Side-chain preferences of a nanobody against a DUF416 family protein

The target is a DUF416 family protein from Pseudomonadota, or possibly one domain of it. The site is a largely helical surface that combines charged side chains with hydrophobic patches.

Target sequence: MLKLISEETIARPLSLSANKKVAFMLLLYERMAPELRAFASTEKFDLFCVQRAREEFWRSLTGDSFVSWSQLREDILGAAPDSEVFGSLAASFALNAALVAAEIAGFLADGQDNHILEAIGYARDSLHAKATMEMEGLVYNKLVDDYVEAHPLVQQERRAEEEDVGFLSTMQDPPWSANIVSMLKSRAEAQQSLVATKE

Starting nanobody sequence: EVQLVESGGGLVKPGGSLRLSCAASGFTVSRLLMAWFRQAPGKEREFVSAITRAGITYYADSVKGRFTISRDNAKNSLYLQMNSLRAEDTAVYYCAAGNLLSGSFGFDYWGQGTLVTVSS

In silico complex, binder last:
């Protein structure tokens, strides 16, 4: 199981302190959250549970959250969009965002680094599908791997992950002040415009 | 040590059906992104369908509604059910697997392919 993942490929996020790992996954979630919000707006899907969980995650970074993380994880999983019911890629991207939120709650509950790996995997699954499906109107002239690798959204996510590890590594450990959390939210917001589907 | 072995290809008339299988060894199929690709003579390899670790499926527009990807974790196998086959579906079909956590957004493992011919 651990041997399926290169130690070099995943070592940088795993080197963060526990609360910085939460911040890393939360920034990752925030890059995916526009997919969940767009899906919810289109399908009139209730985001209350996941949105409340997001607020608790941010509060955990200031030391102000006192929820049962294992219960919150189960609540998120129960509220996540069922992509088989909706039958669309948008539902699948929304599901993956909710699954990242569930992994954040799981990490807060048990501290296991497997949650970080799963969260990164869900984000990359969505990006792979997006890049692959954007080729469908054209005859593919390259191996899918080369096209997907060069895709702007894939490259943006790689940079965001690398930059977030580097950025978080320079900070003191949480708990953080409200000002620091506000700055992180602004950073996440700026990253969202790079990931969201343009219309 | 990782192997992907496709089977189930053959000759079929337009409108017919085939089911392709891909037996995997060396990895658990539920832990990787699994996909089918195809390459027609004289053409570039193209995406057909994928199934994510979470079980989410997606399809090329050209096959959507006609093809169904699935996996059987107990048999460690991937399947492609192909219905309403057309002449343009004639190709060598490849099973592929990718570990997106490896730092690459590519498919690391490929089968040798199975030929599907759709001809009247």
């Amino acid at each position: 199981m651990l041997k399926l993942i290169s130690e070099e490929t995943i070592a940088r996020p795993l080197s963060l302190s526990a609360n910085k790992k939460v911040a890393f996954m939360l920034l990752l979630y925030e890059r995916m959250a526009p997919e969940l919000r767009a899906f919810a707006s289109t399908e009139k899907f209730d985001l209350f549970c996941v949105q409340r969980a997001r607020e608790e995650f941010w509060r955990s970074l200031t030391g102000d959250s006192f929820v049962s993380w294992s219960q919150l994880r189960e609540d998120i999983l129960g509220a996540a969009p069922d992509s088989e019911v909706f039958g669309s890629l948008a539902a699948s991207f929304a599901l993956n965002a909710a699954l990242v939120a569930a992994e954040i709650a799981g990490f807060l509950a048990d501290g296991q680094d497997n949650h970080i790996l799963e969260a990164i995997g869900y984000a990359r699954d969505s990006l792979h599908a997006k890049a692959t499906m954007e080729m469908e109107g054209l005859v593919y002239n390259k191996l899918v791997d080369d096209y997907v690798e060069a895709h702007p959204l894939v490259q943006q996510e790689r940079r965001a992950e690398e930059e977030d590890v580097g950025f978080l590594s320079t900070m003191q450990d949480p708990p953080w002040s409200a000002n620091i959390v506000s700055m992180l939210k602004s950073r996440a917001e700026a990253q969202q415009s790079l990931v969201a589907t343009k219309e | 040590e990782v192997q992907l072995v496709e089977s189930g290809g053959g000759l079929v008339k337009p409108g017919g059906s085939l089911r392709l299988s891909c037996a995997a060894s060396g990895f658990t199929v539920s832990r990787l992104l699994m996909a089918w690709f195809r390459q027609a003579p004289g053409k570039e390899r193209e995406f057909v369908s994928a199934i994510t670790r979470a079980g989410i499926t997606y399809y090329a527009d050209s096959v959507k509604g006609r093809f169904t990807i699935s996996r059987d974790n107990a048999k460690n196998s991937l399947y492609l059910q192909m219905n309403s086959l057309r002449a343009e579906d004639t190709a060598v079909y490849y099973c592929a697997a990718g570990n997106l956590l490896s730092g690459s957004f590519g498919f690391d493992y490929w089968g040798q392919g199975t030929l599907v011919t759709v001809s009247s």

Numbering is sequential along each chain, with no antibody scheme applied. Every structure and outcome here reflects how a prediction model sees the interface, and none is a laboratory measurement.

The starting binder places its CDR loops along target residues L117 to M133, with CDR2 also reaching target L89, S92 and L95. Each design is compared with the baseline, the best design up to that point.

1. L101->V, in CDR3, is predicted to impair binding. The leucine rests against target L117, I120 and G121, and the shorter, beta-branched valine may not reach this hydrophobic patch as well. The variant cannot be placed reliably, so its contacts are unknown. Leucine stays.

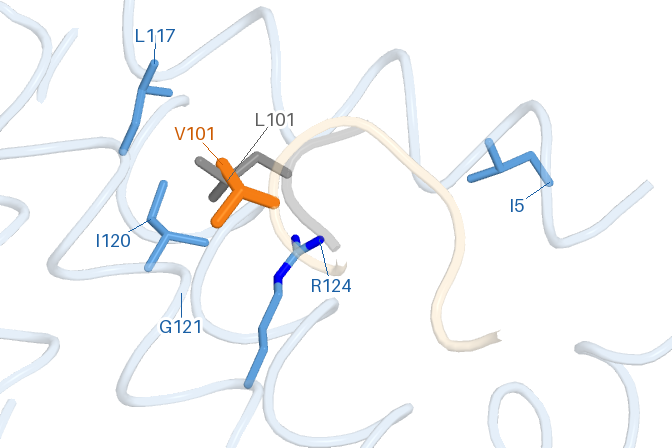
L101->V near target L117, I120 and G121, with the old side chain gray, the new one orange and target residues blue. Throughout, dashed lines are the polar contacts of just the one model drawn; the description keeps to bonds found in a majority of the models.

2. With I56->K in CDR2, computed binding goes down sharply. Isoleucine lies against target S92 and L95, where lysine would probably have to bury some of its charge. No dependable pose emerges to check this explanation, and the replacement is dropped.

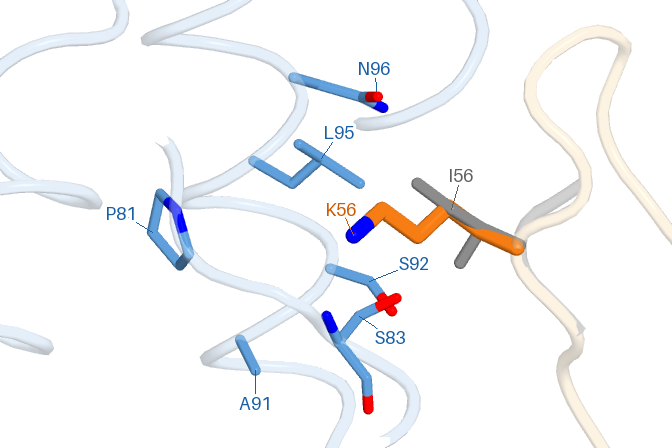
I56->K laid onto the earlier design's pose, near target S92, L95 and N96.

3. R31->Y, in CDR1, is predicted to be very damaging. The arginine forms a salt bridge with target E118, which a neutral tyrosine cannot reproduce. Losing that charge pair is a plausible cause, although the variant's position on the target is uncertain. Arginine is retained.

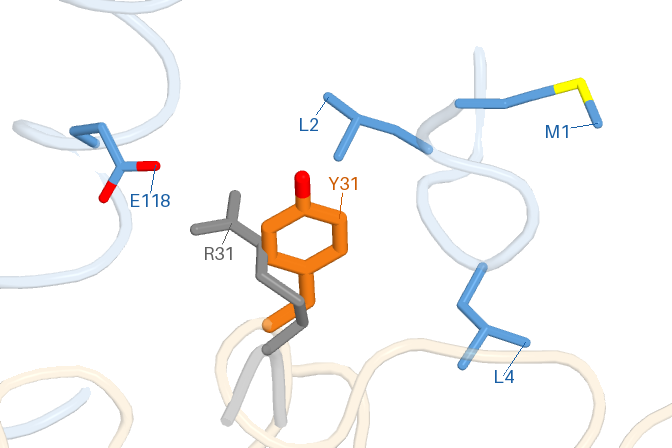
R31->Y beside target L2, L4 and E118.

4. R31->Y/Y58->V comes out far behind in the prediction. Besides removing the same salt bridge, it takes away a CDR2 tyrosine that contacts target L89, A129, T132 and M133 and hydrogen-bonds to target H128. The design has no reliable pose and is discarded. Since R31->Y is already very unfavorable alone, the valine's effect cannot be judged.

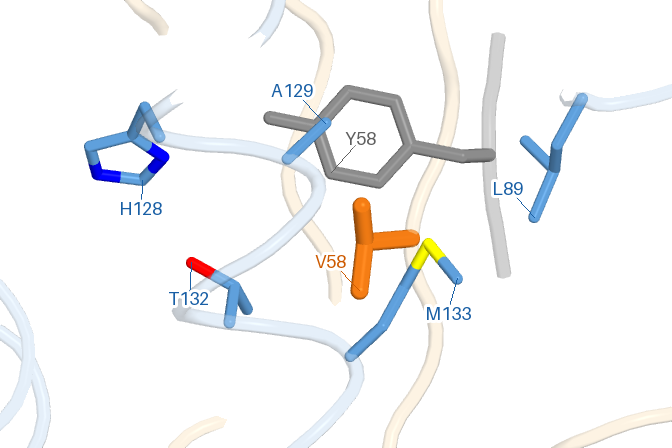
Y58->V among target L89, H128, A129, T132 and M133.

5. T52->Y, in CDR2, is predicted to improve binding and gives a new baseline. Threonine touches only target D125, whereas tyrosine also covers target H128 and A129 and hydrogen-bonds to the histidine. The pose shifts: binder R53 gains contact with target Y122, and binder F105 packs against target E149. Binder E44 and F47 leave target N141 and T132, and binder Y58 loses its hydrogen bond. The ring's broader coverage of the helix seems to outweigh these losses.

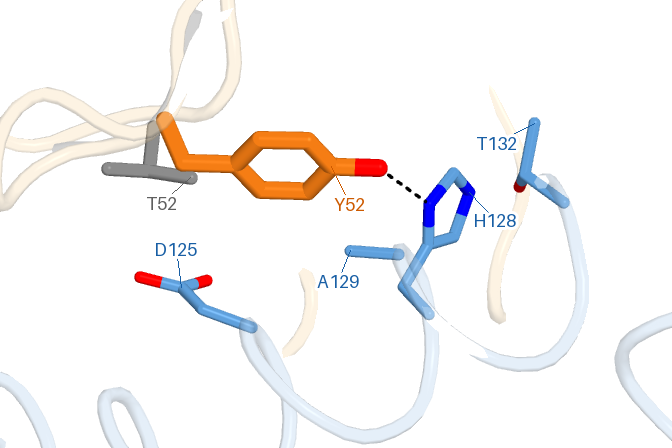
T52->Y against target D125, H128 and A129.

6. Computed binding goes up with I56->L, which is carried forward. In the current pose isoleucine meets only target S92, while leucine also reaches target L89, F93 and A129. The two side chains are equal in size, so branching farther from the backbone probably suits this mostly nonpolar patch better.

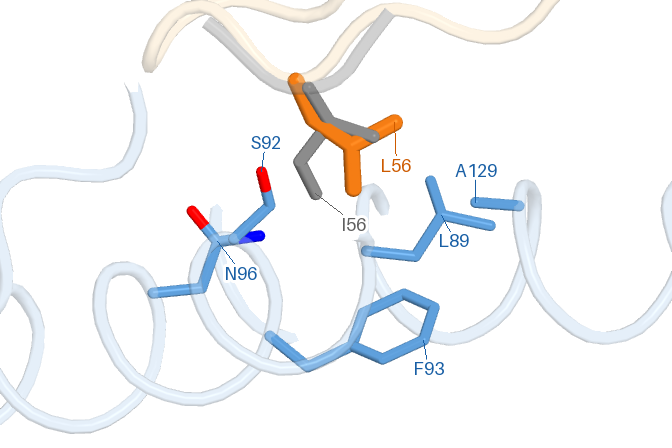
I56->L among target L89, S92, F93 and A129.

7. F105->S, in CDR3, is expected to hurt greatly, and the baseline stands. Phenylalanine lies against target R124, H128, V148, E149 and V154, but serine keeps only the backbone hydrogen bond to target H128. Binder L33 also loses contact with that histidine, and binder L100 loses its backbone bond to target R124. The likely cost is a broad packing surface removed with nothing gained in exchange.

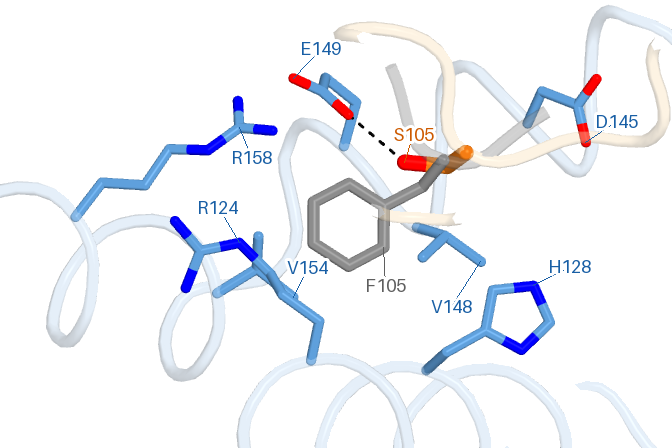
F105->S near target R124, H128, V148, E149 and V154.

8. Y58->L is predicted to be advantageous and joins the baseline. By this stage the tyrosine touches only target M133, whereas leucine fits against target L89, A129, T132 and M133. With binder Y52 now bonding to target H128, a compact aliphatic side chain appears to use this space better than a second tyrosine.

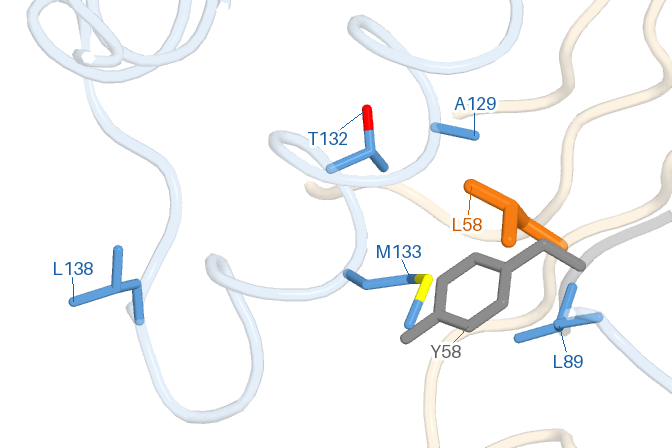
Y58->L beside target L89, A129, T132 and M133.

9. The CDR2 pair R53->K/A54->E comes out behind in the prediction and is set aside. Lysine preserves the salt bridge to target E118, but lacks arginine's bond to that residue's backbone and its bridge to target D125. Glutamate keeps alanine's contact with target Y122, adds a hydrogen bond to it and reaches target L99. Elsewhere, binder L56 and F105 lose packing against target L89 and E149, respectively. Neither replacement can be blamed separately.

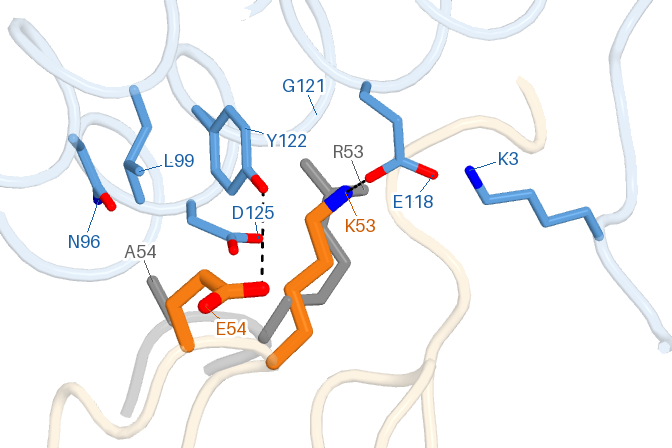
R53->K/A54->E near target L99, E118, Y122 and D125.

10. S102->T, in CDR3, leaves computed binding about the same. Serine has no consistent partner on the target, and threonine only grazes target I5, E7 and R124. The added methyl group apparently buries too little surface to matter, and the baseline keeps serine.

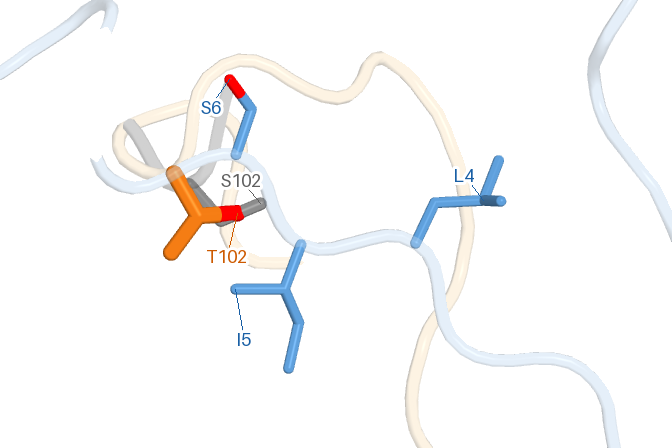
S102->T near target L4, I5 and S6.

11. L101->Y/G103->S is predicted to impair binding and is not kept. Tyrosine still meets target L117 and G121 and gains a hydrogen bond to target E118, but trades target I120 for I5. Serine retains glycine's backbone bond to target R158, and binder S102 gains one to target R124. However, binder L56 loses target F93 and A129, and binder L58 loses target L89. The added polar contacts may not repay the lost hydrophobic packing, though each replacement's share is unknown.

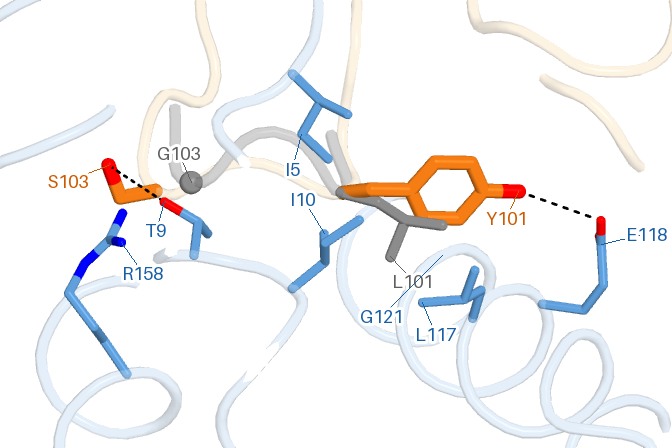
L101->Y/G103->S with target I5, L117, E118, G121 and R158.

12. The reversion Y52->T sends computed binding down steeply. Tyrosine spans target D125, H128 and A129, hydrogen-bonding to the histidine and to the alanine's backbone. With threonine, the binder has no trustworthy placement. This agrees with design 5 in suggesting that the ring's reach matters, and tyrosine remains.

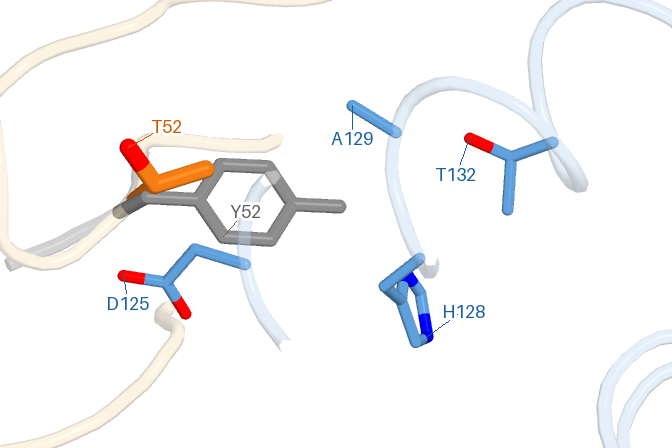
Y52->T beside target D125, H128 and A129.

13. R53->N is predicted to be tolerated, with little change either way. Arginine forms salt bridges with target E118 and D125 and lies against target G121 and Y122. Asparagine only brushes this area, and binder L56 loses target L89. The contacts do not explain why these losses cost so little. Arginine stays, but its salt bridges appear dispensable, so the missing bridge alone is unlikely to explain design 9.

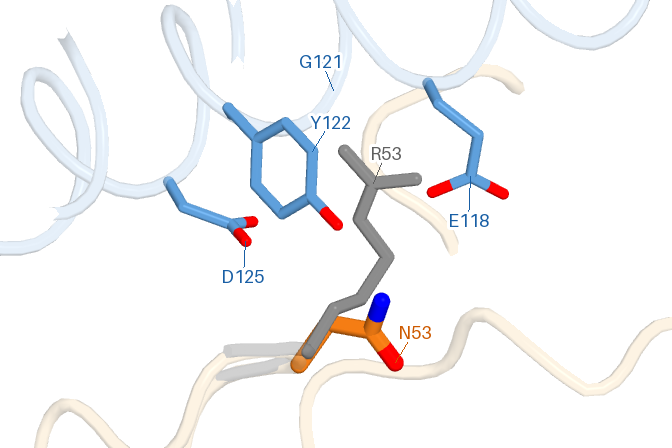
R53->N near target E118, G121, Y122 and D125.

14. F105->S/G106->S comes out ahead in the prediction and becomes the baseline. Position 105 gives up its extensive packing for glancing contact with target I5, Y140 and D145. At 106, where glycine scarcely met target E149, serine hydrogen-bonds to target H128 and D145 and also binds the aspartate through its backbone. The pose shifts, bringing binder L100 against target I5, while binder L101 meets target R124 and forms a backbone-to-backbone bond with target E7. Binder L33 and F107 leave target H128, and binder G103 loses its bond to target R158. The contrast with design 7 suggests that S106 supports an arrangement that no longer needs the phenylalanine, although G106->S is untested alone.

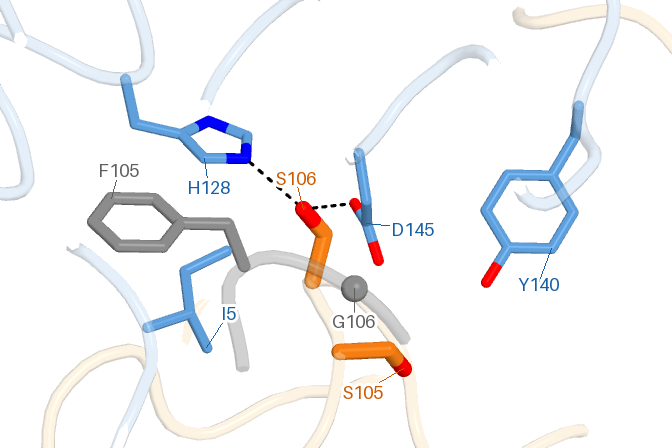
F105->S/G106->S, with the old binder laid onto the new pose, near target I5, H128, Y140 and D145.

15. S102->F is expected neither to help nor to hurt, so serine is retained. Serine makes only faint contact with target E7, whereas phenylalanine settles against target I10 and L117. This hydrophobic pairing looks suitable, and the contacts leave the lack of benefit unexplained.

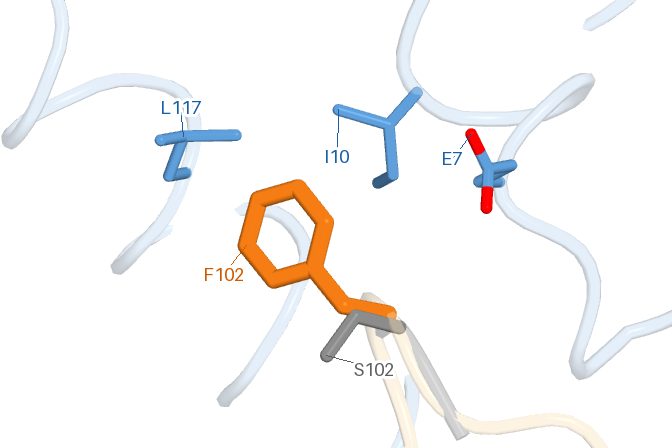
S102->F beside target E7, I10 and L117.

16. G103->M is predicted to be damaging and is rejected. Both residues merely skim target I5 and S6, with methionine also grazing target E7. Binder L101 gains target I10 but loses its backbone bond to target E7 and its packing against target R124. In the framework, binder F37 and E46 gain contacts with target V144 and V139. Glycine's flexibility may help the loop seat L101.

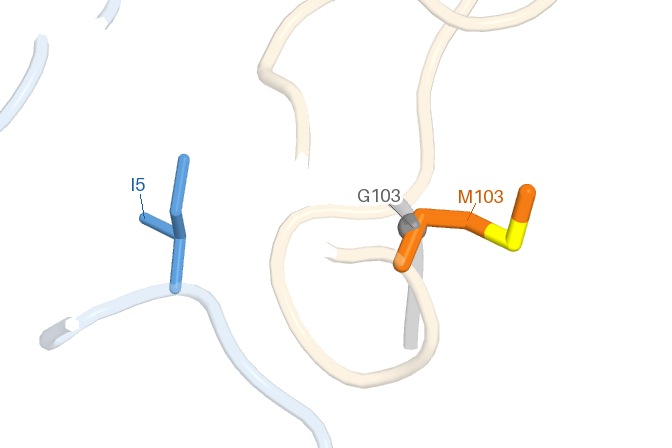
G103->M near target I5.

The best design overall is design 14, which carries T52->Y/I56->L/Y58->L/F105->S/G106->S. It is predicted to bind far better than the starting nanobody, and its interface is modelled with confidence.

Final nanobody sequence: EVQLVESGGGLVKPGGSLRLSCAASGFTVSRLLMAWFRQAPGKEREFVSAIYRAGLTLYADSVKGRFTISRDNAKNSLYLQMNSLRAEDTAVYYCAAGNLLSGSSSFDYWGQGTLVTVSS

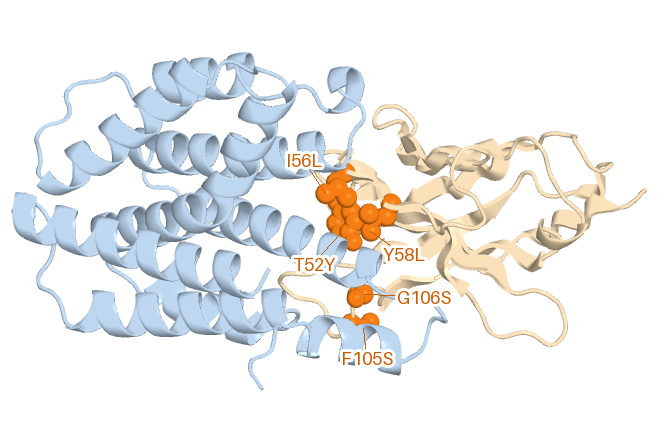
The final complex, with the target pale blue, the binder pale orange and side chains that differ from the start as orange spheres.

Against this target, the predictions favor close packing by CDR2. Binder position 52 does best with tyrosine, which covers target D125, H128 and A129 and adds hydrogen bonds. Leucines at 56 and 58 suit the nonpolar surface formed by target L89, F93, A129 and M133. In CDR3 the predictions favor leucine at 101, facing target L117 and I120, and serines together at 105 and 106, the latter linking target H128 and D145. Binder R31 pairs with target E118, and framework residues including F37, F47 and W110 line the target's loop from L138 to Y140, although their contribution is untested.

Binder position 102 tolerates threonine or phenylalanine, and 53 tolerates asparagine, without predicted gain. The replacements to avoid are those expected to hurt: tyrosine at 31, threonine at 52, lysine at 56, valine at 101, methionine at 103, the pairs R53->K/A54->E and L101->Y/G103->S, and serine at 105 without the accompanying serine at 106.